Tuning an antibody Fv against an anti-sigma factor antagonist

The target is a bacterial anti-sigma factor antagonist: MELQTVQTRGVTVVVLTGDLDLSAAEHIKHGLTGLILADCIEKGHSKVVVDLGAVPFIDSSGLAVLVAAMKQARATGGDLRLCALQDEVWSVLEMTGLTNHIVVHGDRQEALSSWE

The starting antibody Fv is: VH: EVQLVESGGGLVQPGGSLRLSCAASGFTFSHYSMNWVRQAPGKGLEWVGEIYTRYNDYTTHYAESVKGRFTISRDDSKNSLYLQMNSLKTEDTAVYYCARLSYIIVKINGRWIYVYPWGQGTTVTVSS VL: DIVMTQTPLSLSVTPGQPASISCKSSQSLVLIFGLLVLNWVLQKPGQSPQRLIYEGSTRVSGVPDRFSGSGSGTDFTLKISRVEAEDVGVYYCMQEKNGLTFGQGTKLEIK

Folding the sequences together gives this model.
Amino acid sequence: MELQTVQTRGVTVVVLTGDLDLSAAEHIKHGLTGLILADCIEKGHSKVVVDLGAVPFIDSSGLAVLVAAMKQARATGGDLRLCALQDEVWSVLEMTGLTNHIVVHGDRQEALSSWE
Amino acid sequence: EVQLVESGGGLVQPGGSLRLSCAASGFTFSHYSMNWVRQAPGKGLEWVGEIYTRYNDYTTHYAESVKGRFTISRDDSKNSLYLQMNSLKTEDTAVYYCARLSYIIVKINGRWIYVYPWGQGTTVTVSS
Amino acid sequence: DIVMTQTPLSLSVTPGQPASISCKSSQSLVLIFGLLVLNWVLQKPGQSPQRLIYEGSTRVSGVPDRFSGSGSGTDFTLKISRVEAEDVGVYYCMQEKNGLTFGQGTKLEIK
Repeated sequence: MELQTVQTRGVTVVVLTGDLDLSAAEHIKHGLTGLILADCIEKGHSKVVVDLGAVPFIDSSGLAVLVAAMKQARATGGDLRLCALQDEVWSVLEMTGLTNHIVVHGDRQEALSSWE
Repeated sequence: EVQLVESGGGLVQPGGSLRLSCAASGFTFSHYSMNWVRQAPGKGLEWVGEIYTRYNDYTTHYAESVKGRFTISRDDSKNSLYLQMNSLKTEDTAVYYCARLSYIIVKINGRWIYVYPWGQGTTVTVSS
Repeated sequence: DIVMTQTPLSLSVTPGQPASISCKSSQSLVLIFGLLVLNWVLQKPGQSPQRLIYEGSTRVSGVPDRFSGSGSGTDFTLKISRVEAEDVGVYYCMQEKNGLTFGQGTKLEIK
């Protein structure tokens, strides 16, 4: 599991690659927490897009990381939004009810435009 | 701007049928589960049912009070939600709202508020 | 179906006095990962529901601190420490765990 970041138009884009499961959860949680705090210090809020286009699988540990990071970003006055979900990941988020609580976009460009 | 506009309400006799429509705009309709909510005269809000997205095969769920009589469907190419109501009863008399029950954040008078997008409603009256 | 039972169904309150609304669910409202999916919403005449409290006790940004939510699992309370004229409307508890259900509503009026 890899985490890469790109800053664009005031938005932190986090690109995850690999399975977002128990083995990756703590590392990704630490990465997201740090990025959100840095955004809050530098910008006064944190606007995050997590690109899941290279994430074929997510389990309960991965979902918990996304929920925790979303709550943290919202506490700064920003948000954490998702994009580019593969069909299996999308199905899991809808079945667990998380699509009612996390904003999901089709691709990165759509997600970035949502902040404008 | 997010908008949901219901239509198709009217007066119908008990045992009759009616089909409601809802036109959605201002968001990617195909990405969200959609809901029907109703409010009988002088009563509170009652959830009628929901329909999932294509990612869960448009699976539907209904309140027990309407199960077997009402059918929810959607057409993602037309950004439209539908409610087919059959075997109508007088207790089905209500204003029917099309709703997205995943909230949005909007800025009103300089303040950010959380709202559930829903329409102005369409009135169904079931009486003999 | 998850049944939401709300009491009282109406309140008439002198301005500046406290108000308390109870909500009970037929099942625990804890969703996956400890997400408590209990909301308190206010509906004023002719308006869409406005969320006041989410996750049982967390105020939406911009909601005055005189509103507080408390409770766990199945028993929840919304309190208004000092009711103001702008607080008039119908208050609902709402669950988002399995389908969506509302309490019966509590109409708040000023004496």

The site spans the target's helical residues from L63 to R74 and from D87 to H101, strand residues D79 and R81, and the stretch from V103 to E116. Antibody residues are marked HC (heavy chain) or LC (light chain), and unmarked residues belong to the target. Numbering is sequential along each chain and follows no antibody scheme. All structures, and all verdicts on whether a substitution helps binding, are computed rather than measured. Each round modifies the working design, the best one so far.

Round 1. HC Y52F and HC Y55T, both in CDR-H2, together rank worse than the start. One removes a hydroxyl and the other an aromatic ring. Neither the start nor this variant can be placed reliably on the target, so contacts cannot explain the loss.

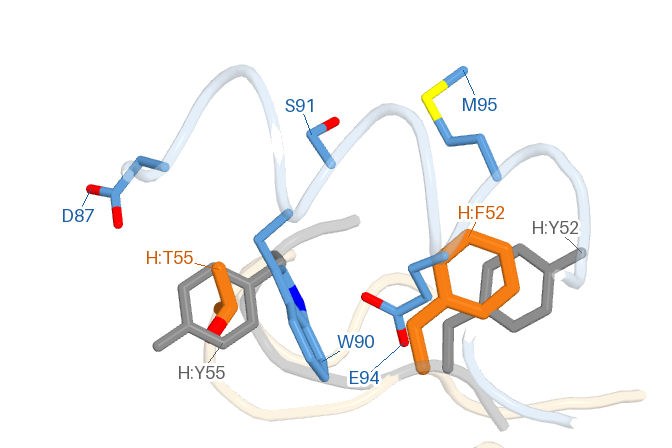
HC Y52F and HC Y55T, with old side chains in gray, new ones in orange, and target residues including W90, E94 and M95 in blue. Throughout, dashed lines are the polar contacts of just the one model drawn; the text goes by what most predictions agree on, which may be fewer bonds.

Round 2. HC H31L, in CDR-H1, is expected to hurt. A polar ring gives way to a hydrophobic branch, and the binding geometry remains uncertain.

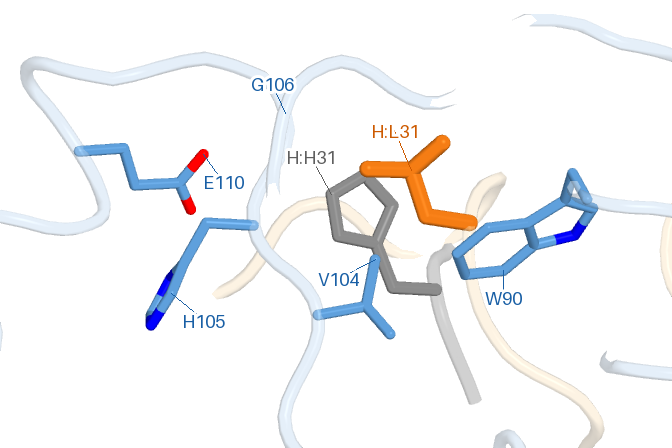
HC H31L with target W90, H105 and E110.

Round 3. HC H31K is also a predicted loss. A flexible, positively charged side chain here still leaves the antibody without a well-defined position.

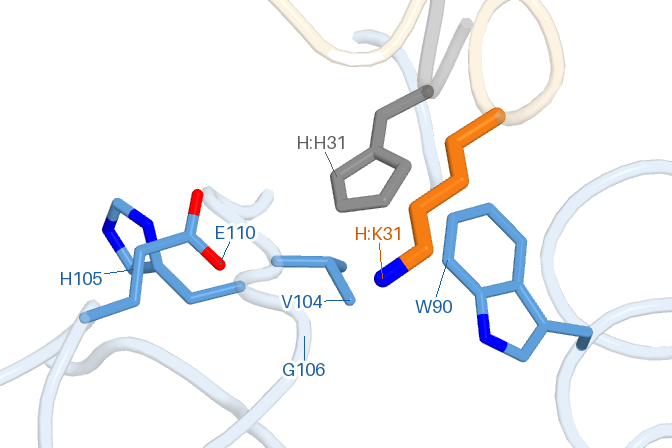
HC H31K with target W90, H105 and E110.

Round 4. HC Y55W is predicted to be deleterious. The residue stays aromatic and grows larger, but there are no trustworthy contacts to interpret.

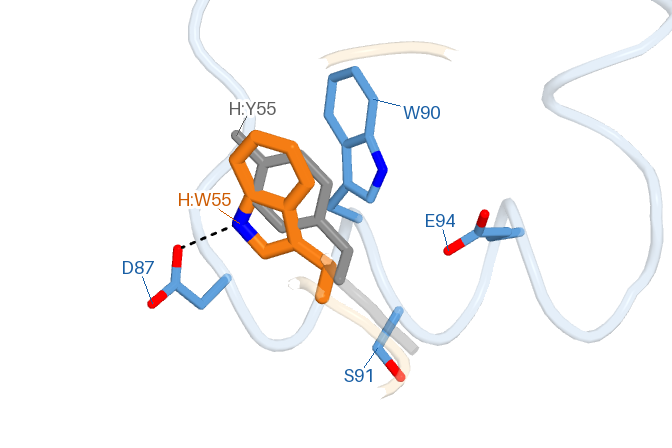
HC Y55W with target D87, W90, S91 and E94.

Round 5. With HC Y55N, the modelled interaction gets weaker. The small amide leaves the placement unresolved too, and the start remains the working design.

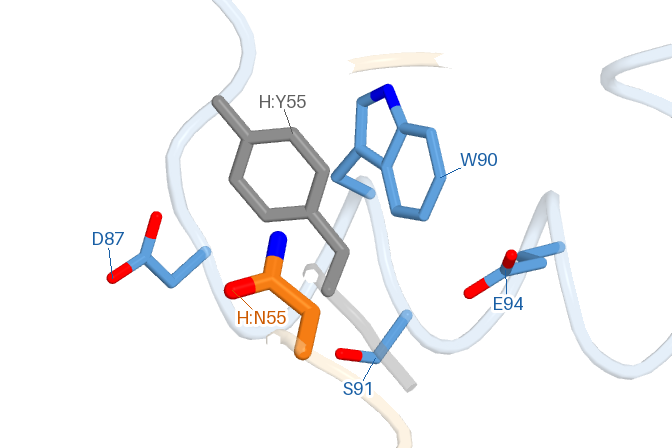
HC Y55N with target D87, W90, S91 and E94.

Round 6. LC F33D, in CDR-L1, brings a large predicted gain. The antibody now settles into a defined position, with LC D33 against A64, V67 and A68. The aspartate forms a salt bridge with K71 and a hydrogen bond to the backbone of A68, while its own backbone also bonds to K71. Phenylalanine offers no opposite charge for that lysine, so the pairing plausibly anchors the loop. LC F33D joins the working design.

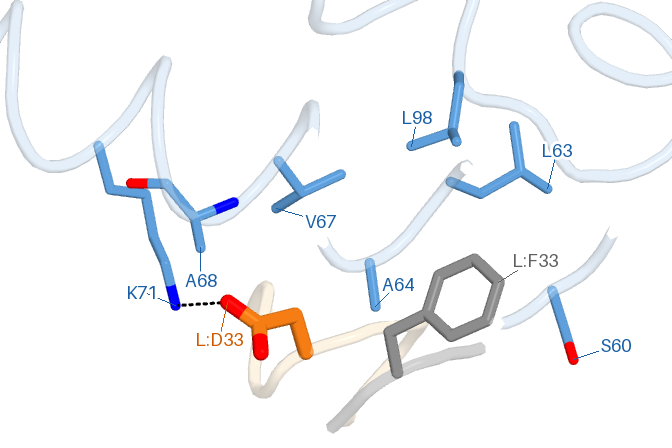
LC F33D with target A64, V67, A68 and K71.

Round 7. HC H31R ranks better. Where histidine only grazes W90, arginine lies against it and makes a salt bridge with E110. Elsewhere, LC E55 gains contact with H101. Arginine's flat, charged tip probably suits a spot offering both an aromatic ring and an acid. Lysine is positive too, but its loss in round 3 precedes LC F33D, so the comparison is not direct. The arginine is kept.

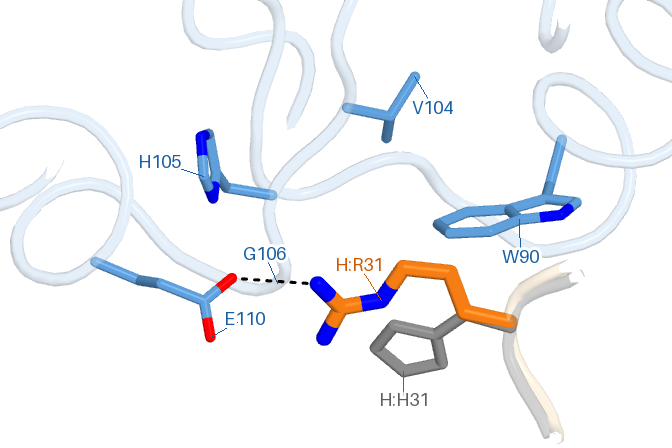
HC H31R with target W90, H105 and E110.

Round 8. HC Y55M with HC S102Q, in CDR-H3, gives a large predicted loss. Methionine still touches D87 and W90 but lacks the hydrogen bond from the tyrosine's backbone to S91. Glutamine rests against N100, as serine does. HC Y52 and HC N56 gain contact with M95, while HC R31 leaves W90, and HC W112 and HC Y114 lose their hydrogen bonds to the S113 backbone and D79. The cost cannot be assigned to either substitution, and both are dropped.

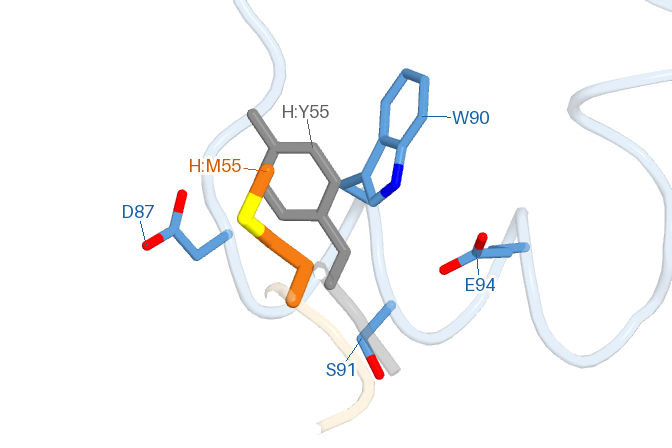
HC Y55M with target D87, W90, S91 and E94.

Round 9. HC Y55A ranks far worse. Alanine retains contact with W90 but gives up D87 and the backbone hydrogen bond to S91. Farther off, HC Y114 loses its bond to D79 and LC I32 parts from L98. The tyrosine's bulk seems to help seat the antibody as a whole, and it stays.

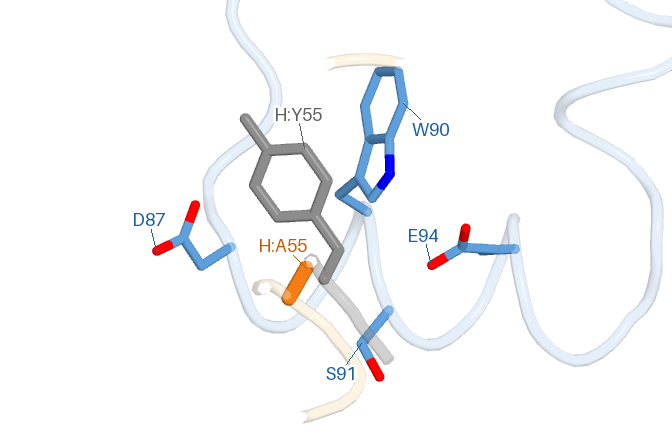
HC Y55A with target D87, W90, S91 and E94.

Round 10. HC S102G is predicted to be beneficial. Serine presses against N100, whereas glycine hardly meets it, and a salt bridge appears between HC R54 and D87. Removing the side chain may relieve crowding or let the loop bend more favorably. The glycine is carried forward.

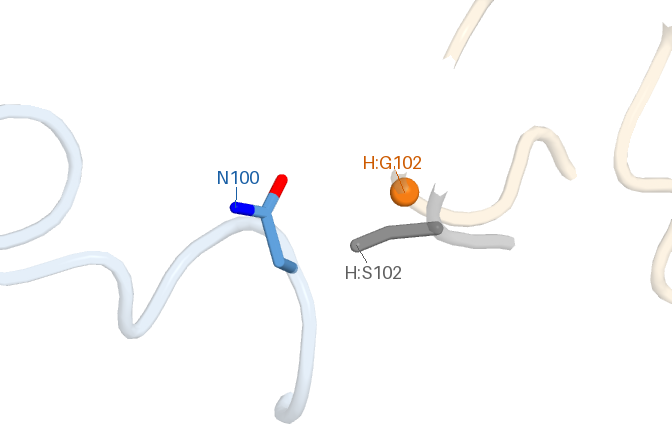
HC S102G with target N100.

Round 11. HC Y103L and HC I105L, both in CDR-H3, are together expected to help. The tyrosine lies along T99 to V103 and hydrogen-bonds to the target's backbone there and at V104. Leucine covers just N100, H101 and V103, but pairs its backbone with that of N100. HC position 105 shifts from H105 to R81 and V103, and HC K107 gains a hydrogen bond to the backbone of E116. The leucines may fit better around hydrophobic V103, though their contributions cannot be separated. Both enter the working design.

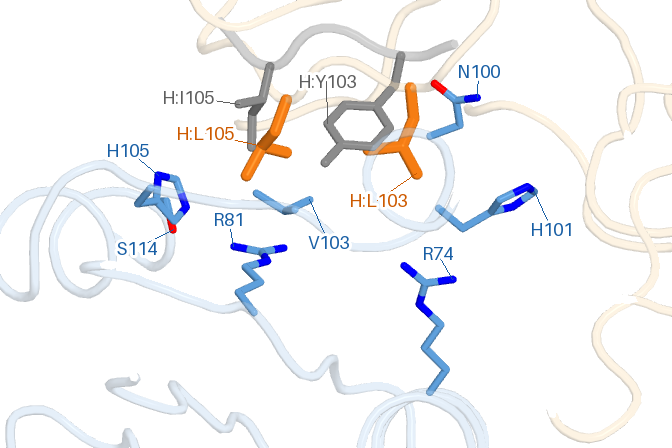
HC Y103L and HC I105L with target R81, N100, H101, V103 and H105.

Round 12. LC L100Y, in CDR-L3, is predicted to be neutral. Leucine has no consistent target partner, while tyrosine hydrogen-bonds to N100. HC Y114 also reaches R74, but LC V37 loses H101, so the changes may cancel out. The leucine stays.

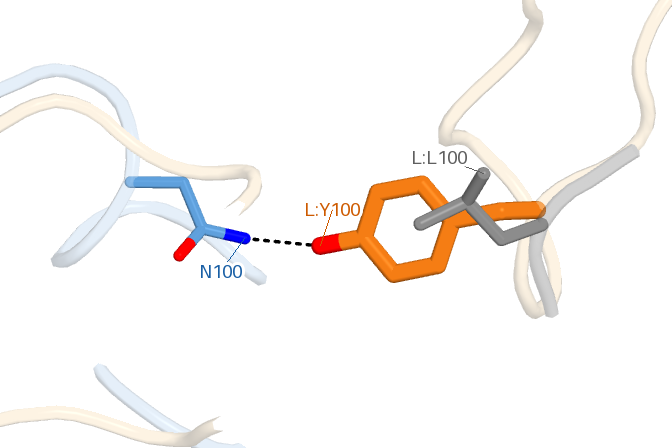
LC L100Y with target N100.

Round 13. With HC Y55V and HC L103Y, the modelled interaction gets much weaker. Valine touches D87, W90 and S91 without the backbone hydrogen bond to S91. The restored tyrosine touches only V103, giving up H101 and the backbone pairing with N100. HC R31 also loses W90, and HC K107 its bond to E116. Either substitution could be responsible, and neither is kept.

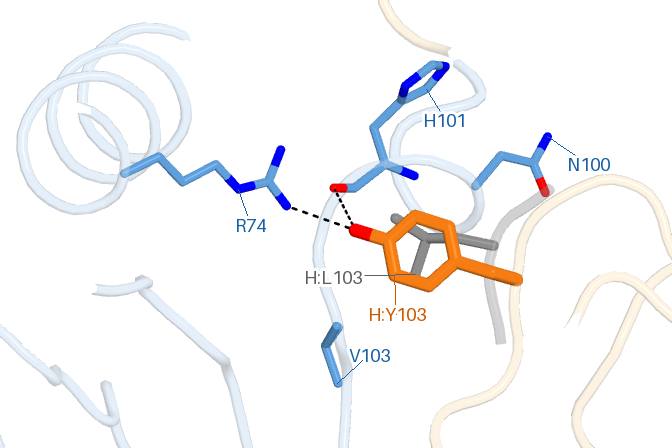
HC L103Y with target R74, N100, H101 and V103.

Round 14. HC Y52L ranks about the same. Tyrosine contacts E94 and M95, leucine only E94, and LC L35 picks up V67. The ring's contact with M95 appears dispensable, but the working design is unchanged.

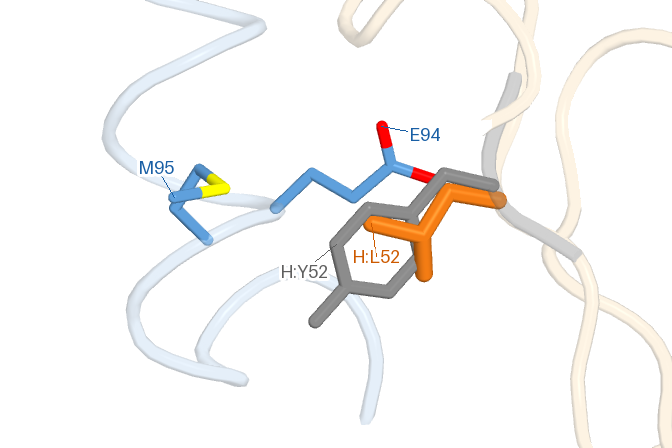
HC Y52L with target E94 and M95.

Round 15. HC K107T, in CDR-H3, is a predicted loss. Lysine hydrogen-bonds to the backbone of E116, while threonine, probably too short, only brushes S114 and E116. Despite new contacts with H105, E94 and G78 elsewhere, HC W112 leaves S114 and HC R100 loses its hydrogen bonds to N100 and the T99 backbone. The lysine is retained.

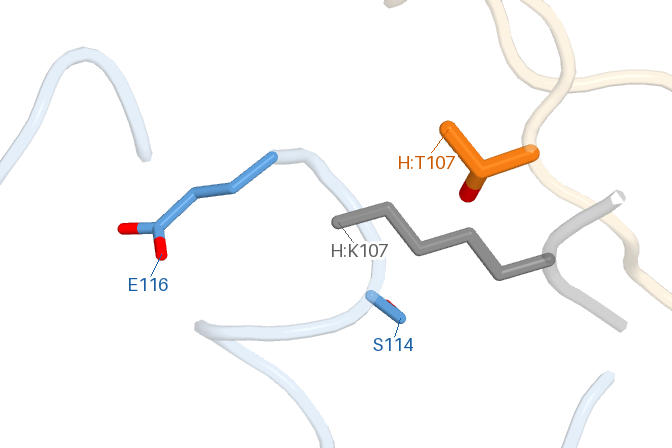
HC K107T with target S114 and E116.

Round 16. HC G102S is predicted to be strongly deleterious. Serine adds a hydrogen bond to N100, which glycine scarcely touches, and HC N56 gains packing against E94. However, HC R100 loses its bonds to T99 and N100, and HC L103 its backbone pairing with N100. As round 10 suggests, a side chain here may obstruct a better fit for other residues. The glycine remains.

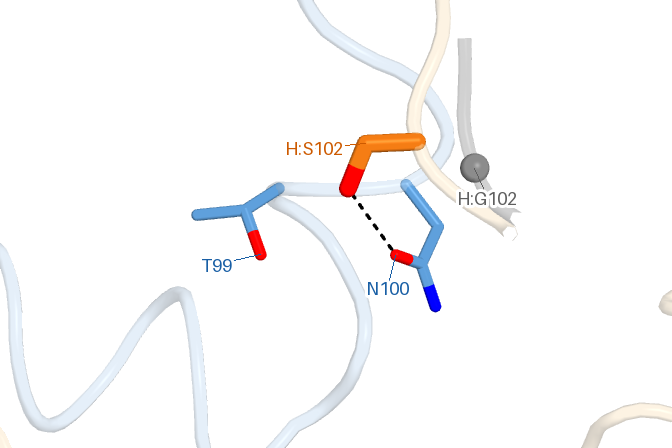
HC G102S with target T99 and N100.

Round 17. LC E96Y, in CDR-L3, ranks far worse. Glutamate only skims N100 and H101, yet with tyrosine the antibody can no longer be placed reliably. Added bulk or lost charge could be the cause, but the contacts do not say which. The substitution is dropped.

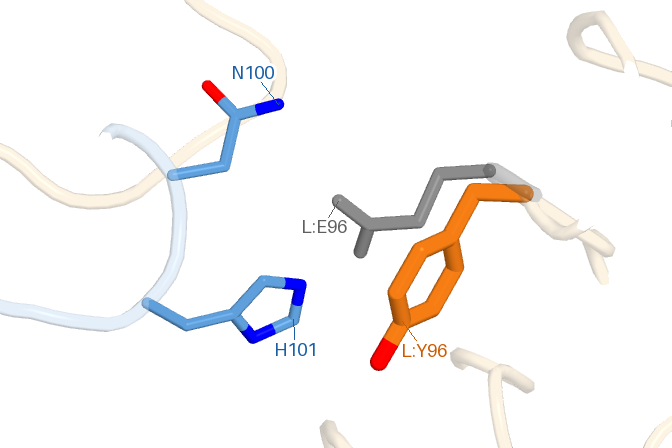
LC E96Y, laid onto the earlier design's pose, with target N100 and H101.

The best design is the one from round 11. It carries LC F33D, HC H31R, HC S102G, HC Y103L and HC I105L, ranks far better than the start, and has a confidently predicted interface.

Its sequence is: VH: EVQLVESGGGLVQPGGSLRLSCAASGFTFSRYSMNWVRQAPGKGLEWVGEIYTRYNDYTTHYAESVKGRFTISRDDSKNSLYLQMNSLKTEDTAVYYCARLGLILVKINGRWIYVYPWGQGTTVTVSS VL: DIVMTQTPLSLSVTPGQPASISCKSSQSLVLIDGLLVLNWVLQKPGQSPQRLIYEGSTRVSGVPDRFSGSGSGTDFTLKISRVEAEDVGVYYCMQEKNGLTFGQGTKLEIK

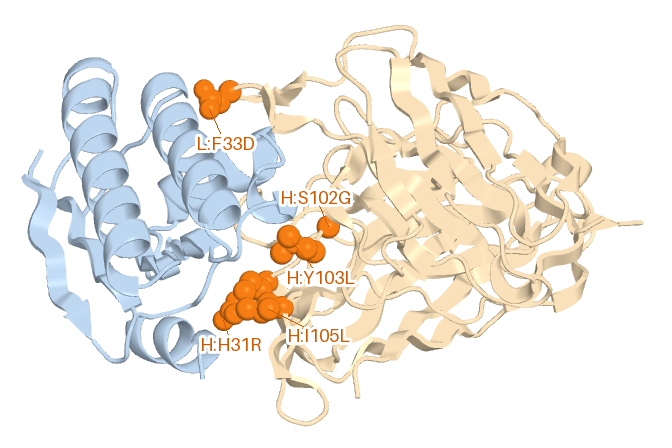
The final complex, with the target in pale blue, the antibody in pale orange and side chains that differ from the start as orange spheres.

So what does this target want? On the light chain, the predictions favor a small acid at LC 33 facing K71, beside hydrophobic LC I32 on L63, A64, V67 and L98. The final model also pairs LC E55 with R74, although no round tests LC 32 or LC 55.

Around W90, they favor arginine at HC 31, reaching E110, and tyrosine at HC 55, where every variant carrying a replacement ranks worse. In CDR-H3 they favor glycine at HC 102, which appears to let HC R100 and HC L103 bond to N100, the leucine pair at HC 103 and HC 105 around V103, and a long lysine at HC 107 reaching E116.

HC 52 tolerates leucine and LC 100 tolerates tyrosine. The predictions argue against shrinking HC 55 or HC 107, adding a side chain at HC 102, or putting tyrosine at LC 96. Near N100 in particular, a new hydrogen bond can come at the expense of the ones its neighbors already make.